# Reading an antibody interface, swap by swap

The target is a universal stress protein family member from Bacillaceae.

Target sequence: MFKRILLASDGSEHAAKATEKAVQLAQLTENSFIQVIYAVEGDSRLKSLSRDEERESRIHTTDEILKQGNVEYEITFMHGDAAKTVIQFANQNSFDLVVIGSRGLNPVKGMLLGSVSSKIAQQVTIPVLIVK

Starting antibody Fv, with heavy and light chains each numbered sequentially: VH: EVQLVESGGGLVQPGGSLRLSCAASGFKIRRYEMHWVRQAPGKGLEWVGLIFPVVGLAIYDPKFQDRATISADNSKNTAYLQMNSLRAEDTAVYYCARFGFSPFDYWGQGTLVTVSS VL: DIQMTQSPSSLSASVGDRVTITCRASRDIYNELNWYQQKPGKAPKVLIYYADNLEEGVPSRFSGSGSGTDYTLTISSLQPEDFATYYCLQYSDYPFTFGQGTKVEIK

Predicted complex (target, then binder):
Amino acid sequence: MFKRILLASDGSEHAAKATEKAVQLAQLTENSFIQVIYAVEGDSRLKSLSRDEERESRIHTTDEILKQGNVEYEITFMHGDAAKTVIQFANQNSFDLVVIGSRGLNPVKGMLLGSVSSKIAQQVTIPVLIVK
Amino acid sequence: EVQLVESGGGLVQPGGSLRLSCAASGFKIRRYEMHWVRQAPGKGLEWVGLIFPVVGLAIYDPKFQDRATISADNSKNTAYLQMNSLRAEDTAVYYCARFGFSPFDYWGQGTLVTVSS
Amino acid sequence: DIQMTQSPSSLSASVGDRVTITCRASRDIYNELNWYQQKPGKAPKVLIYYADNLEEGVPSRFSGSGSGTDYTLTISSLQPEDFATYYCLQYSDYPFTFGQGTKVEIK
């Protein structure tokens, strides 16, 4: 059904639910692949760690869900405007589905909670799954 | 162990082109943003643009949009910058940089491009 | 585009002095700002990330602070090896933009 899934995560609880759902969908299709774009935002949670330790700490929840789901995946970091970046990834590449949380992708630059996922849903040209 | 090495600089005539390479080692470029930053002699740093090598998506500063192309070859672990229609003000040291967990955490040594007749 | 205004453009100070460099963004950048040190003929290196986090291996005399549009790099006790040019970078929105730089000269 969905062979190439684009998953946006920021490590939040909402992103964890979206990750779980992306895994469930990938498990329905042989040879599916999850491309994760991980939003690295101004977050002080990772202070005082080495570079490798910071990477692992930040992505841990997302990575653990994906590992336990035994799906093929890869994690790429992104910076800047999360909505713009996700829209450009989805619309300019061969993905079958975008999966995002209803909240959680850094709204600090925009405004309202959920405004990032709403913008993505409006401007992405492939199916979008918003996980509540 | 992370290393970035730029190459392809040199003397170019006005109206010509540059094609720079950024060979990476110690990491897979497909997991990061790869950026190009330039610095004219005696001047500050200027962001040119980036690529997400995993999907080939490039984003540019608008002032370079119409004459710059950033690309990547994941099998060679190498990013590229092509710029056309060069002018004297394009004379600069061109750096590639990885945009990892810490933004611009690793830079290459830079390669000098001189645009002069 | 987010404009970054960095001040001062240059300063002279003695070893042991406290040095303060500021960057102001044209709009809120949500702590998505780094500080870099560049010595002549070298690539920049990161000192501070996400406004106030010290990069591994950077001496503790460097610190970052600020929020919103106003950000500061402080060198608590200037050392001879701190002679360099310092830049801020915002990565809140594309295009990413640098401050114009602050040249620190030691008397």
């Amino acid at each position: 059904m969905f062979k190439r899934i684009l998953l946006a995560s920021d490590g939040s609880e909402h992103a964890a639910k979206a990750t779980e759902k992306a895994v469930q969908l990938a498990q329905l299709t042989e040879n599916s692949f999850i491309q994760v774009i991980y939003a690295v935002e101004g977050d002080s949670r990772l202070k005082s760690l080495s570079r490798d330790e910071e990477r692992e700490s930040r992505i841990h929840t997302t990575d653990e869900i994906l590992k336990q789901g035994n799906v093929e995946y890869e994690i790429t970091f992104m910076h800047g405007d999360a909505a713009k970046t996700v829209i450009q990834f989805a619309n300019q590449n061969s993905f079958d589905l975008v999966v995002i949380g209803s909240r959680g992708l850094n709204p600090v630059k925009g405004m309202l909670l959920g405004s990032v996922s709403s913008k993505i849903a409006q401007q992405v040209t492939i199916p979008v799954l918003i996980v509540k | 162990e992370v290393q970035l090495v730029e190459s392809g600089g040199g003397l170019v005539q006005p109206g010509g082109s540059l094609r720079l390479s950024c060979a990476a080692s110690g990491f897979k470029i497909r997991r990061y943003e790869m950026h190009w930053v330039r610095q004219a002699p005696g001047k500050g740093l200027e962001w040119v643009g980036l690529i997400f090598p995993v999907v080939g998506l490039a984003i540019y500063d608008p002032k370079f949009q119409d004459r710059a192309t950033i690309s990547a070859d994941n099998s060679k672990n190498t990013a590229y910058l092509q710029m056309n229609s060069l002018r004297a003000e394009d004379t600069a040291v061109y750096y590639c940089a990885r945009f990892g967990f810490s933004p611009f955490d690793y830079w290459g040594q830079g390669t000098l491009v001189t645009v002069s007749s | 585009d987010i404009q970054m205004t960095q001040s001062p453009s240059s300063l002279s100070a003695s070893v042991g002095d406290r040095v303060t460099i500021t960057c102001r963004a044209s709009r809120d950048i949500y702590n998505e700002l780094n500080w870099y040190q560049q010595k002549p003929g070298k690539a920049p290196k990161v000192l501070i990330y996400y406004a106030d986090n010290l990069e591994e291996g950077v001496p503790s005399r460097f610190s970052g602070s600020g929020s919103g549009t106003d950000y500061t790099l402080t060198i608590s006790s200037l050392q001879p090896e701190d002679f360099a040019t310092y830049y801020c970078l915002q990565y809140s929105d594309y295009p990413f933009t640098f401050g114009q730089g602050t040249k620190v000269e030691i008397k």

Every structure and binding outcome here comes from computation, not from experiment.

## Design 1: heavy F99D

Heavy F99 rests against target H79. What does swapping it for aspartate do to predicted affinity?

Prediction: Leaves it about unchanged. Aspartate still touches target H79 and adds a hydrogen bond to it. Other bonds are gained and lost, so the changes may cancel. The starting design remains the template, the best so far on which swaps are made.

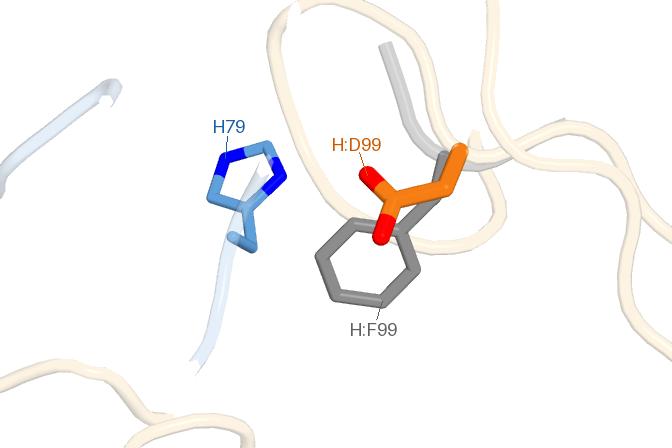
Heavy F99D beside target H79, with the old side chain gray, the new one orange and the target blue. These views use one predicted model apiece and draw its polar contacts as dashes; the text counts only contacts that most of the models share.

## Design 2: light Y30I + S92Y

Light Y30 touches target V108 and K109 and hydrogen-bonds to their backbone, while the light S92 backbone bonds to K109. How do these swaps affect predicted affinity?

Prediction: They reduce it sharply. The antibody can no longer be placed reliably, so contacts offer no explanation, and neither swap can be blamed alone.

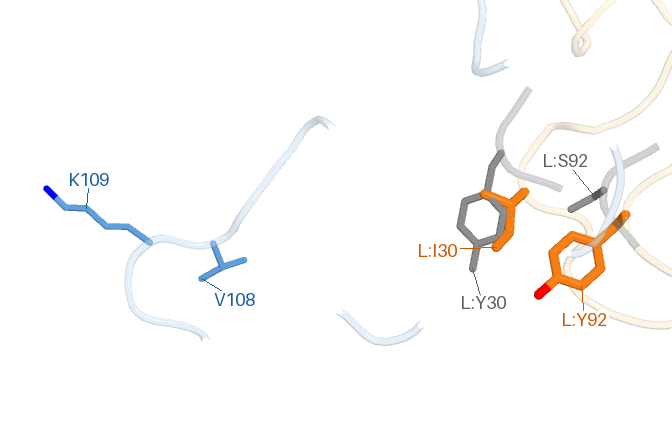
Light Y30I + S92Y with target V108 and K109.

## Design 3: heavy F101P + light Y30D

Heavy F101 lies against target V40, E54 and R58, and light Y30 against target V108 and K109. Do these swaps favour or disfavour complex formation?

Prediction: Neither, so the template stays. Proline meets target R55 and F77, while aspartate finds no lasting partner. Bonds to target K109 disappear, but so does a close approach between positively charged heavy R31 and target R55, which may compensate.

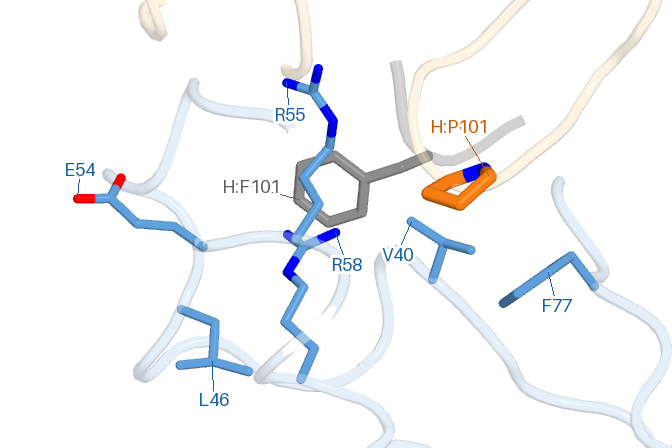
Heavy F101P with target V40, E54, R55, R58 and F77.

## Design 4: heavy G100L

Heavy G100 hydrogen-bonds through its backbone to target H79. What does leucine here do to predicted affinity?

Prediction: Lowers it greatly. No dependable binding arrangement emerges. A branched side chain may fit poorly in this template's loop, though there are no contacts to confirm that.

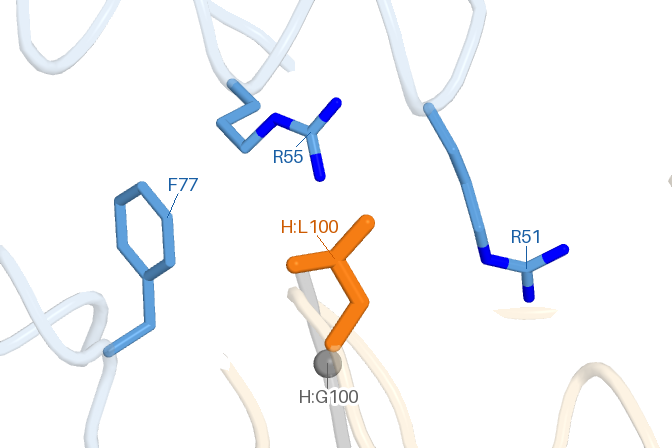
Heavy G100L with target R51, R55 and F77.

## Design 5: heavy L57H

Heavy L57 leans on Q88 and F89 in a target helix. How does predicted affinity respond to histidine?

Prediction: It falls. The model is unsure where the antibody sits. A polar ring is plausibly a poor substitute for leucine beside the nonpolar target F89.

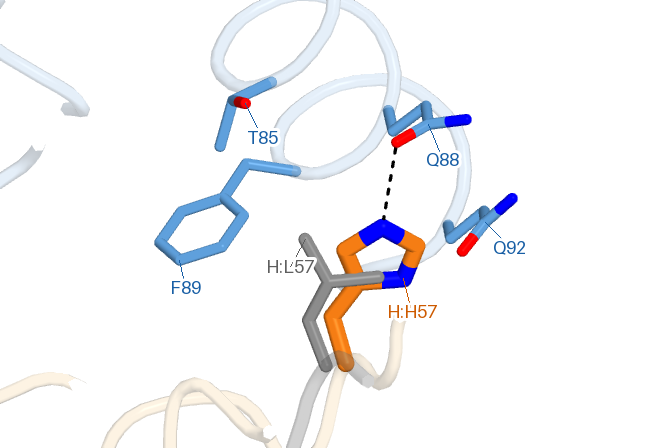
Heavy L57H with target T85, Q88, F89 and Q92.

## Design 6: light S92G

The backbone of light S92 hydrogen-bonds to target K109. Is complex formation favoured or disfavoured by glycine?

Prediction: Disfavoured. The bond survives, so the contacts do not explain the loss. Glycine may make the loop more flexible and costlier to hold in place.

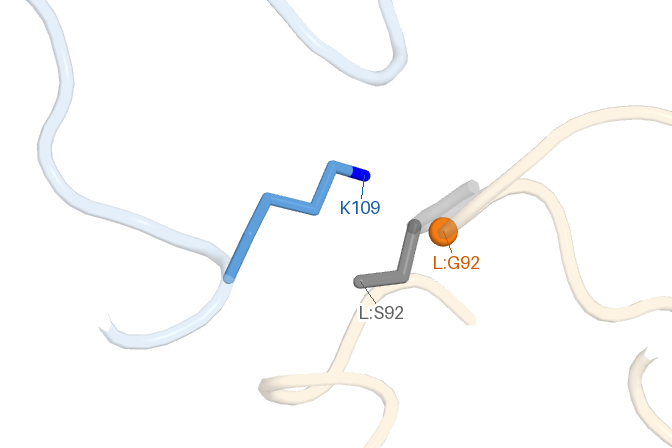
Light S92G with target K109.

## Design 7: light Y30F

Light Y30 both touches target V108 and K109 and bonds to their backbone. What does removing its hydroxyl do to predicted affinity?

Prediction: Leaves it much the same. Phenylalanine loses the hydrogen bonding but still lies against both residues, suggesting that the hydroxyl adds little. The starting design is still the template.

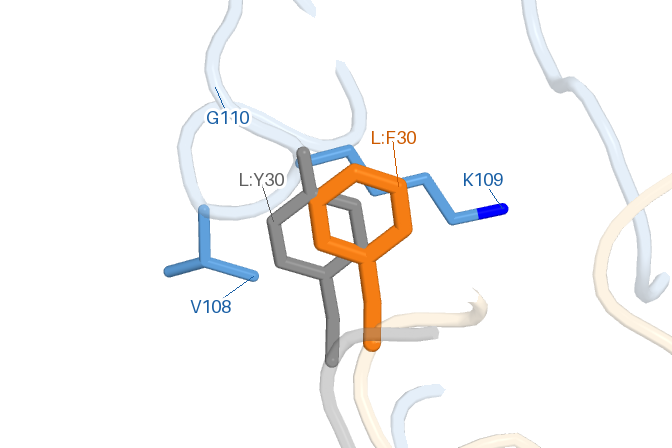
Light Y30F with target V108, K109 and G110.

## Design 8: heavy S102E + light Y94D

Heavy S102 has no consistent target partner, and light Y94 hydrogen-bonds to the backbone of target H79. What happens to predicted affinity when both become acidic?

Prediction: It rises, and both swaps enter the template. Light D94 hydrogen-bonds to target H79 and forms a salt bridge with target K84, while heavy E102 remains unpartnered. Heavy R31 no longer sits near the like-charged target R55, and heavy G100 loses its bond to target H79. Better charge matching may explain the gain, but neither swap is tested alone.

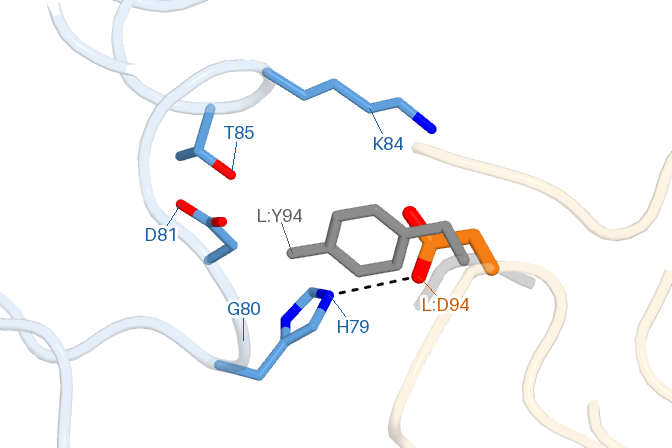
Light Y94D with target H79, G80, D81, K84 and T85.

## Design 9: heavy V54I + G100R

Heavy V54 nestles against target T76 and F89, while heavy G100 only grazes target V40 and F77. Is complex formation favoured or disfavoured by this pair?

Prediction: Disfavoured. Isoleucine additionally reaches target Q35, and arginine touches target F77 and forms a salt bridge with E56. However, the antibody shifts: heavy F52 loses target T85 and F89, and heavy L57 also loses F89. Those helix contacts may be worth more than the new bridge.

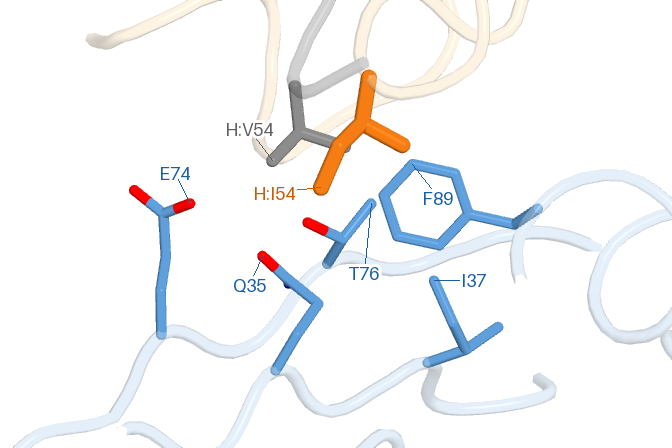
Heavy V54I with target Q35, I37, E74, T76 and F89.

## Design 10: heavy V54F

Heavy V54 touches T76 on a target strand and F89 on a target helix. What does phenylalanine do to predicted affinity?

Prediction: Lowers it steeply. The modelled complex is too uncertain to read contacts from. The ring may be too bulky for the space that valine fills.

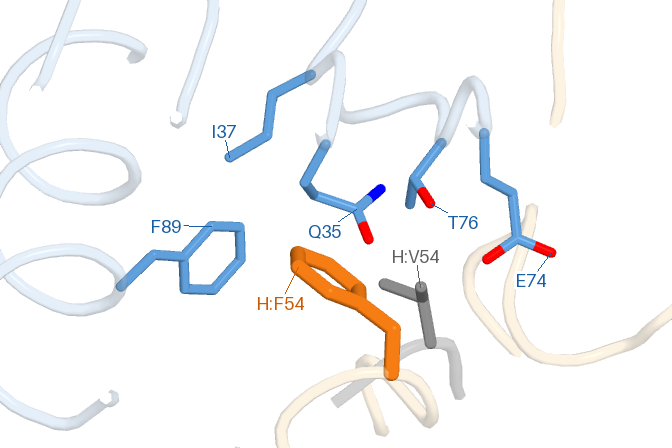
Heavy V54F with target Q35, I37, E74, T76 and F89.

## Design 11: heavy F52I

Heavy F52 lies across target M78, T85 and F89. How does isoleucine affect predicted affinity?

Prediction: Raises it, and the swap joins the template. Isoleucine merely brushes target T85, but the antibody repositions. Heavy V55 gains target Q88, light Y49 gains target D52 and light Y50 gains target R55. Meanwhile, heavy L57 leaves target F89 and light D94 loses its salt bridge. The smaller side chain probably helps indirectly, by letting other residues settle against the target.

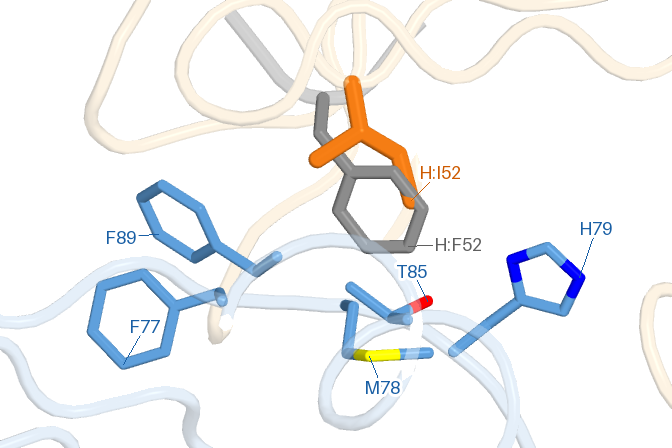
Heavy F52I with target F77, M78, H79, T85 and F89.

## Design 12: heavy V54I + light Y30S

Heavy V54 still meets target T76 and F89, whereas light Y30 now just skims target S44. Do these swaps favour or disfavour complex formation?

Prediction: They disfavour it. Isoleucine again adds target Q35, and serine makes no stable contact. Contacts are also gained elsewhere, so the loss has no clear explanation. Crowding at heavy 54 is possible, but cannot be separated from the effect of serine.

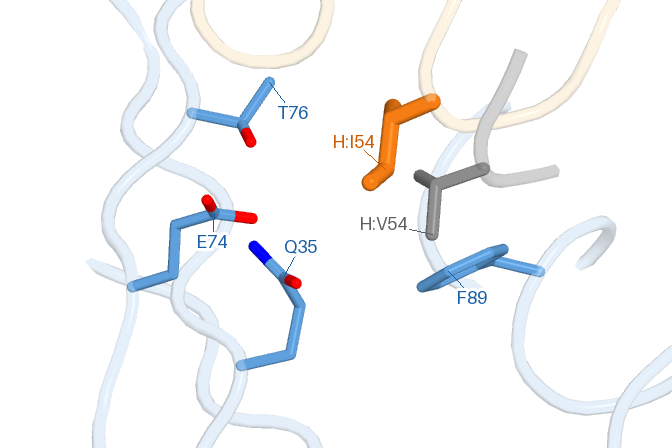
Heavy V54I with target Q35, E74, T76 and F89.

## Design 13: heavy G100F

Heavy G100 makes only glancing contact with target V40 and F77. What does phenylalanine here do to predicted affinity?

Prediction: Raises it, and this becomes the template. The new residue lies against target R55 and F77, and its backbone hydrogen-bonds to R55. The antibody shifts, bringing heavy I52 to target M78 and heavy F101 to target V40, although heavy R98 approaches the like-charged R55 and light Y49 loses target D52.

A flat ring may suit an arginine and an aromatic neighbour. Size alone is an unlikely explanation, since the designs with leucine or arginine here fare poorly, albeit on earlier templates.

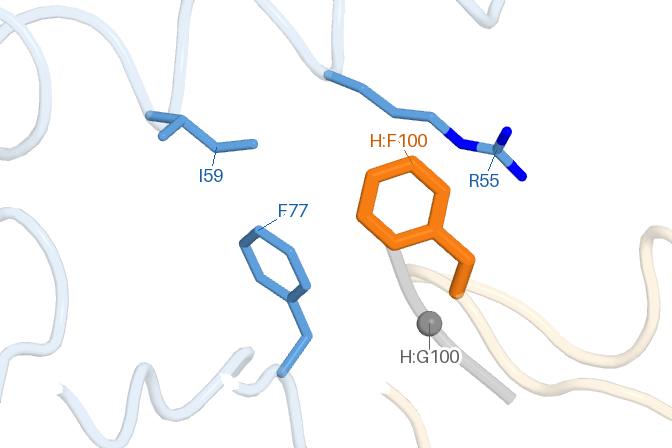
Heavy G100F with target R55, I59 and F77.

## Design 14: heavy L57W

Heavy L57 now sits along target K84, T85 and Q88. What happens to predicted affinity with tryptophan?

Prediction: It drops. Tryptophan keeps target K84 and T85 but loses Q88. Heavy V55 also loses target Q88, and heavy I52 loses target M78, suggesting that the large ring unseats its own loop.

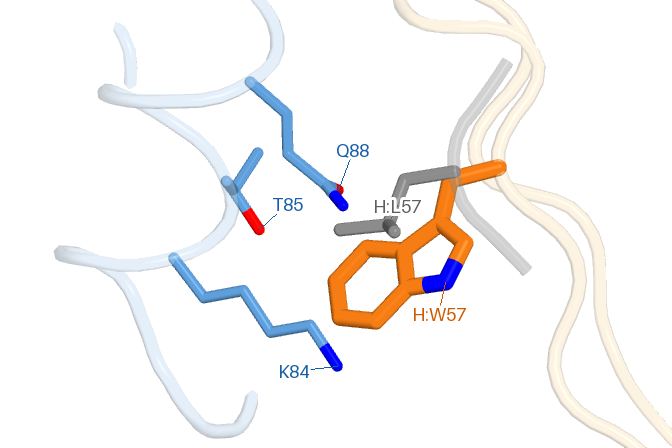
Heavy L57W with target K84, T85 and Q88.

## Design 15: heavy V54W + light D52T

Heavy V54 contacts target T76 and F89, and light D52 forms a salt bridge with target K47. Is complex formation favoured or disfavoured by these swaps?

Prediction: Strongly disfavoured. Tryptophan keeps valine's partners and hydrogen-bonds to target Q35, while threonine trades the salt bridge for a hydrogen bond. Heavy V55 loses target Q88, and heavy F101 loses target F77. Added bulk, lost charge pairing or both could be responsible.

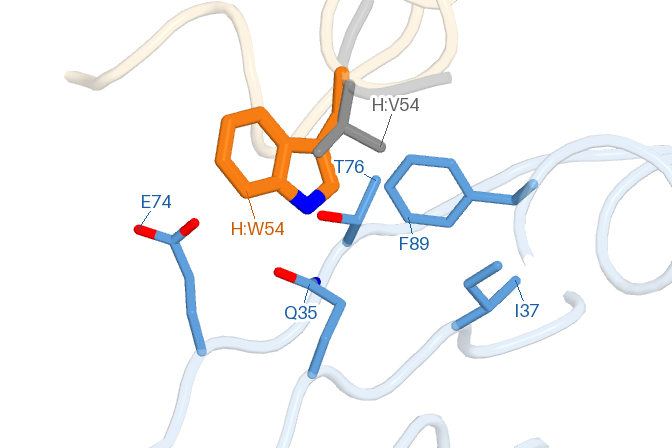
Heavy V54W with target Q35, I37, E74, T76 and F89.

## Design 16: heavy L57V + F101R

Heavy L57 touches target K84, T85 and Q88. Heavy F101 sits among target Y38, V40, R55, R58, I59 and F77. What does this pair do to predicted affinity?

Prediction: Lowers it greatly. Valine scarcely reaches target Q88, arginine keeps only target V40, and heavy F100 loses its backbone bond to target R55. Valine may be too short, and a positive charge probably suits a pocket of nonpolar residues and arginines poorly. Their separate shares are unknown.

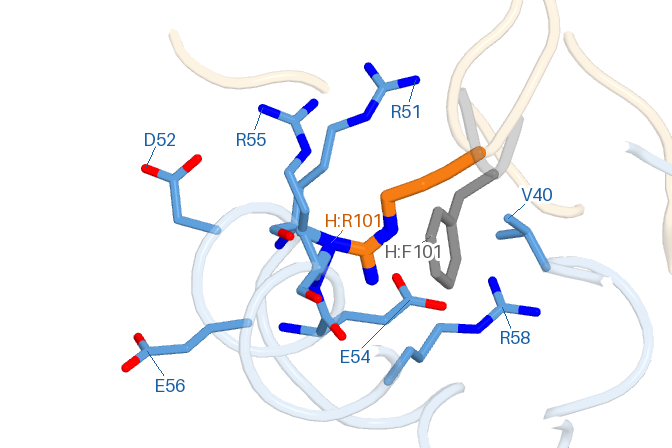
Heavy F101R with target V40, R51, E54, R55 and R58.

## Design 17: heavy F101Y

Heavy F101 fills the pocket lined by target Y38, V40, R55, R58, I59 and F77. How does adding a hydroxyl affect predicted affinity?

Prediction: Reduces it. Tyrosine keeps target V40, R55 and R58 and hydrogen-bonds to the R55 backbone, but loses Y38, I59 and F77. Satisfying the hydroxyl probably draws the ring away from the pocket's nonpolar side.

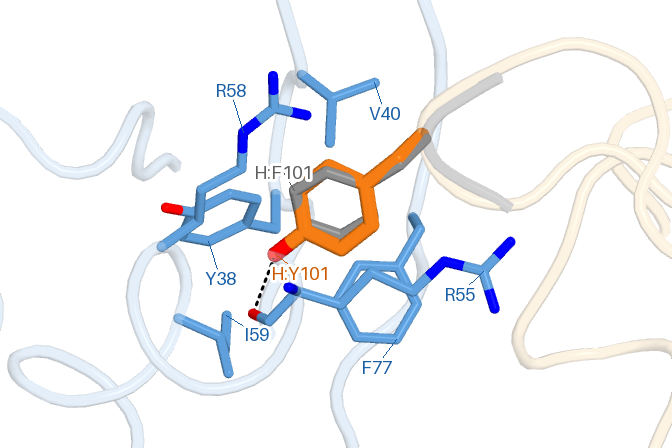
Heavy F101Y with target Y38, V40, R55, R58, I59 and F77.

## The best design

Design 13 is the best overall, with far better predicted binding than the start. It carries heavy F52I + G100F + S102E and light Y94D.

Final sequence: VH: EVQLVESGGGLVQPGGSLRLSCAASGFKIRRYEMHWVRQAPGKGLEWVGLIIPVVGLAIYDPKFQDRATISADNSKNTAYLQMNSLRAEDTAVYYCARFFFEPFDYWGQGTLVTVSS VL: DIQMTQSPSSLSASVGDRVTITCRASRDIYNELNWYQQKPGKAPKVLIYYADNLEEGVPSRFSGSGSGTDYTLTISSLQPEDFATYYCLQYSDDPFTFGQGTKVEIK

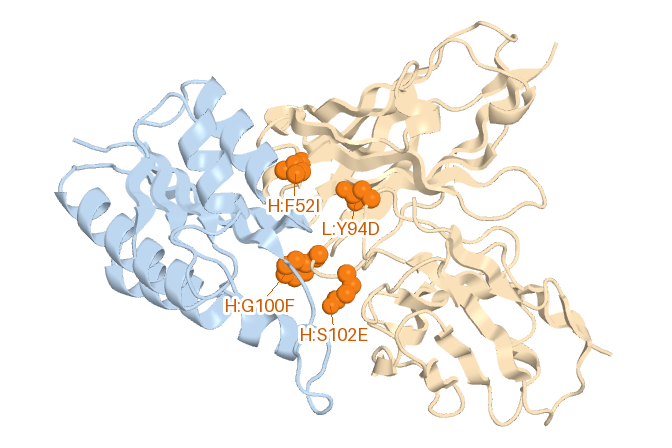
The whole final complex, with the target pale blue, the binder pale orange and side chains that differ from the start as orange spheres.

## What this target wants

The predictions favour a binder centred on the target strand from E74 to H79. In the confidently modelled final complex, heavy R30 through E33 follow that strand with backbone and side-chain hydrogen bonds. Heavy E33 and light D94 bond to target H79, while the rings of heavy F99 and light F96 rest against it.

On one side, they favour phenylalanine at heavy 100 and 101, against target F77 and the helix bearing R55. On the other, they favour modest aliphatic side chains: isoleucine at heavy 52, valine at 54 and leucine at 57, facing target T76, M78 and the helix bearing Q88 and F89. Acidic residues match the surrounding positive charges. Heavy E102 and light E55 pair with target R51, heavy D105 with target R55, and light D52 with target K47.

The predictions argue against extra bulk at heavy 54, histidine or tryptophan at heavy 57, leucine at heavy 100, a hydroxyl or positive charge at heavy 101, and glycine at light 92. They also caution against choosing a swap for a new hydrogen bond or salt bridge alone, since several designs gain one while losing close packing, and fare worse.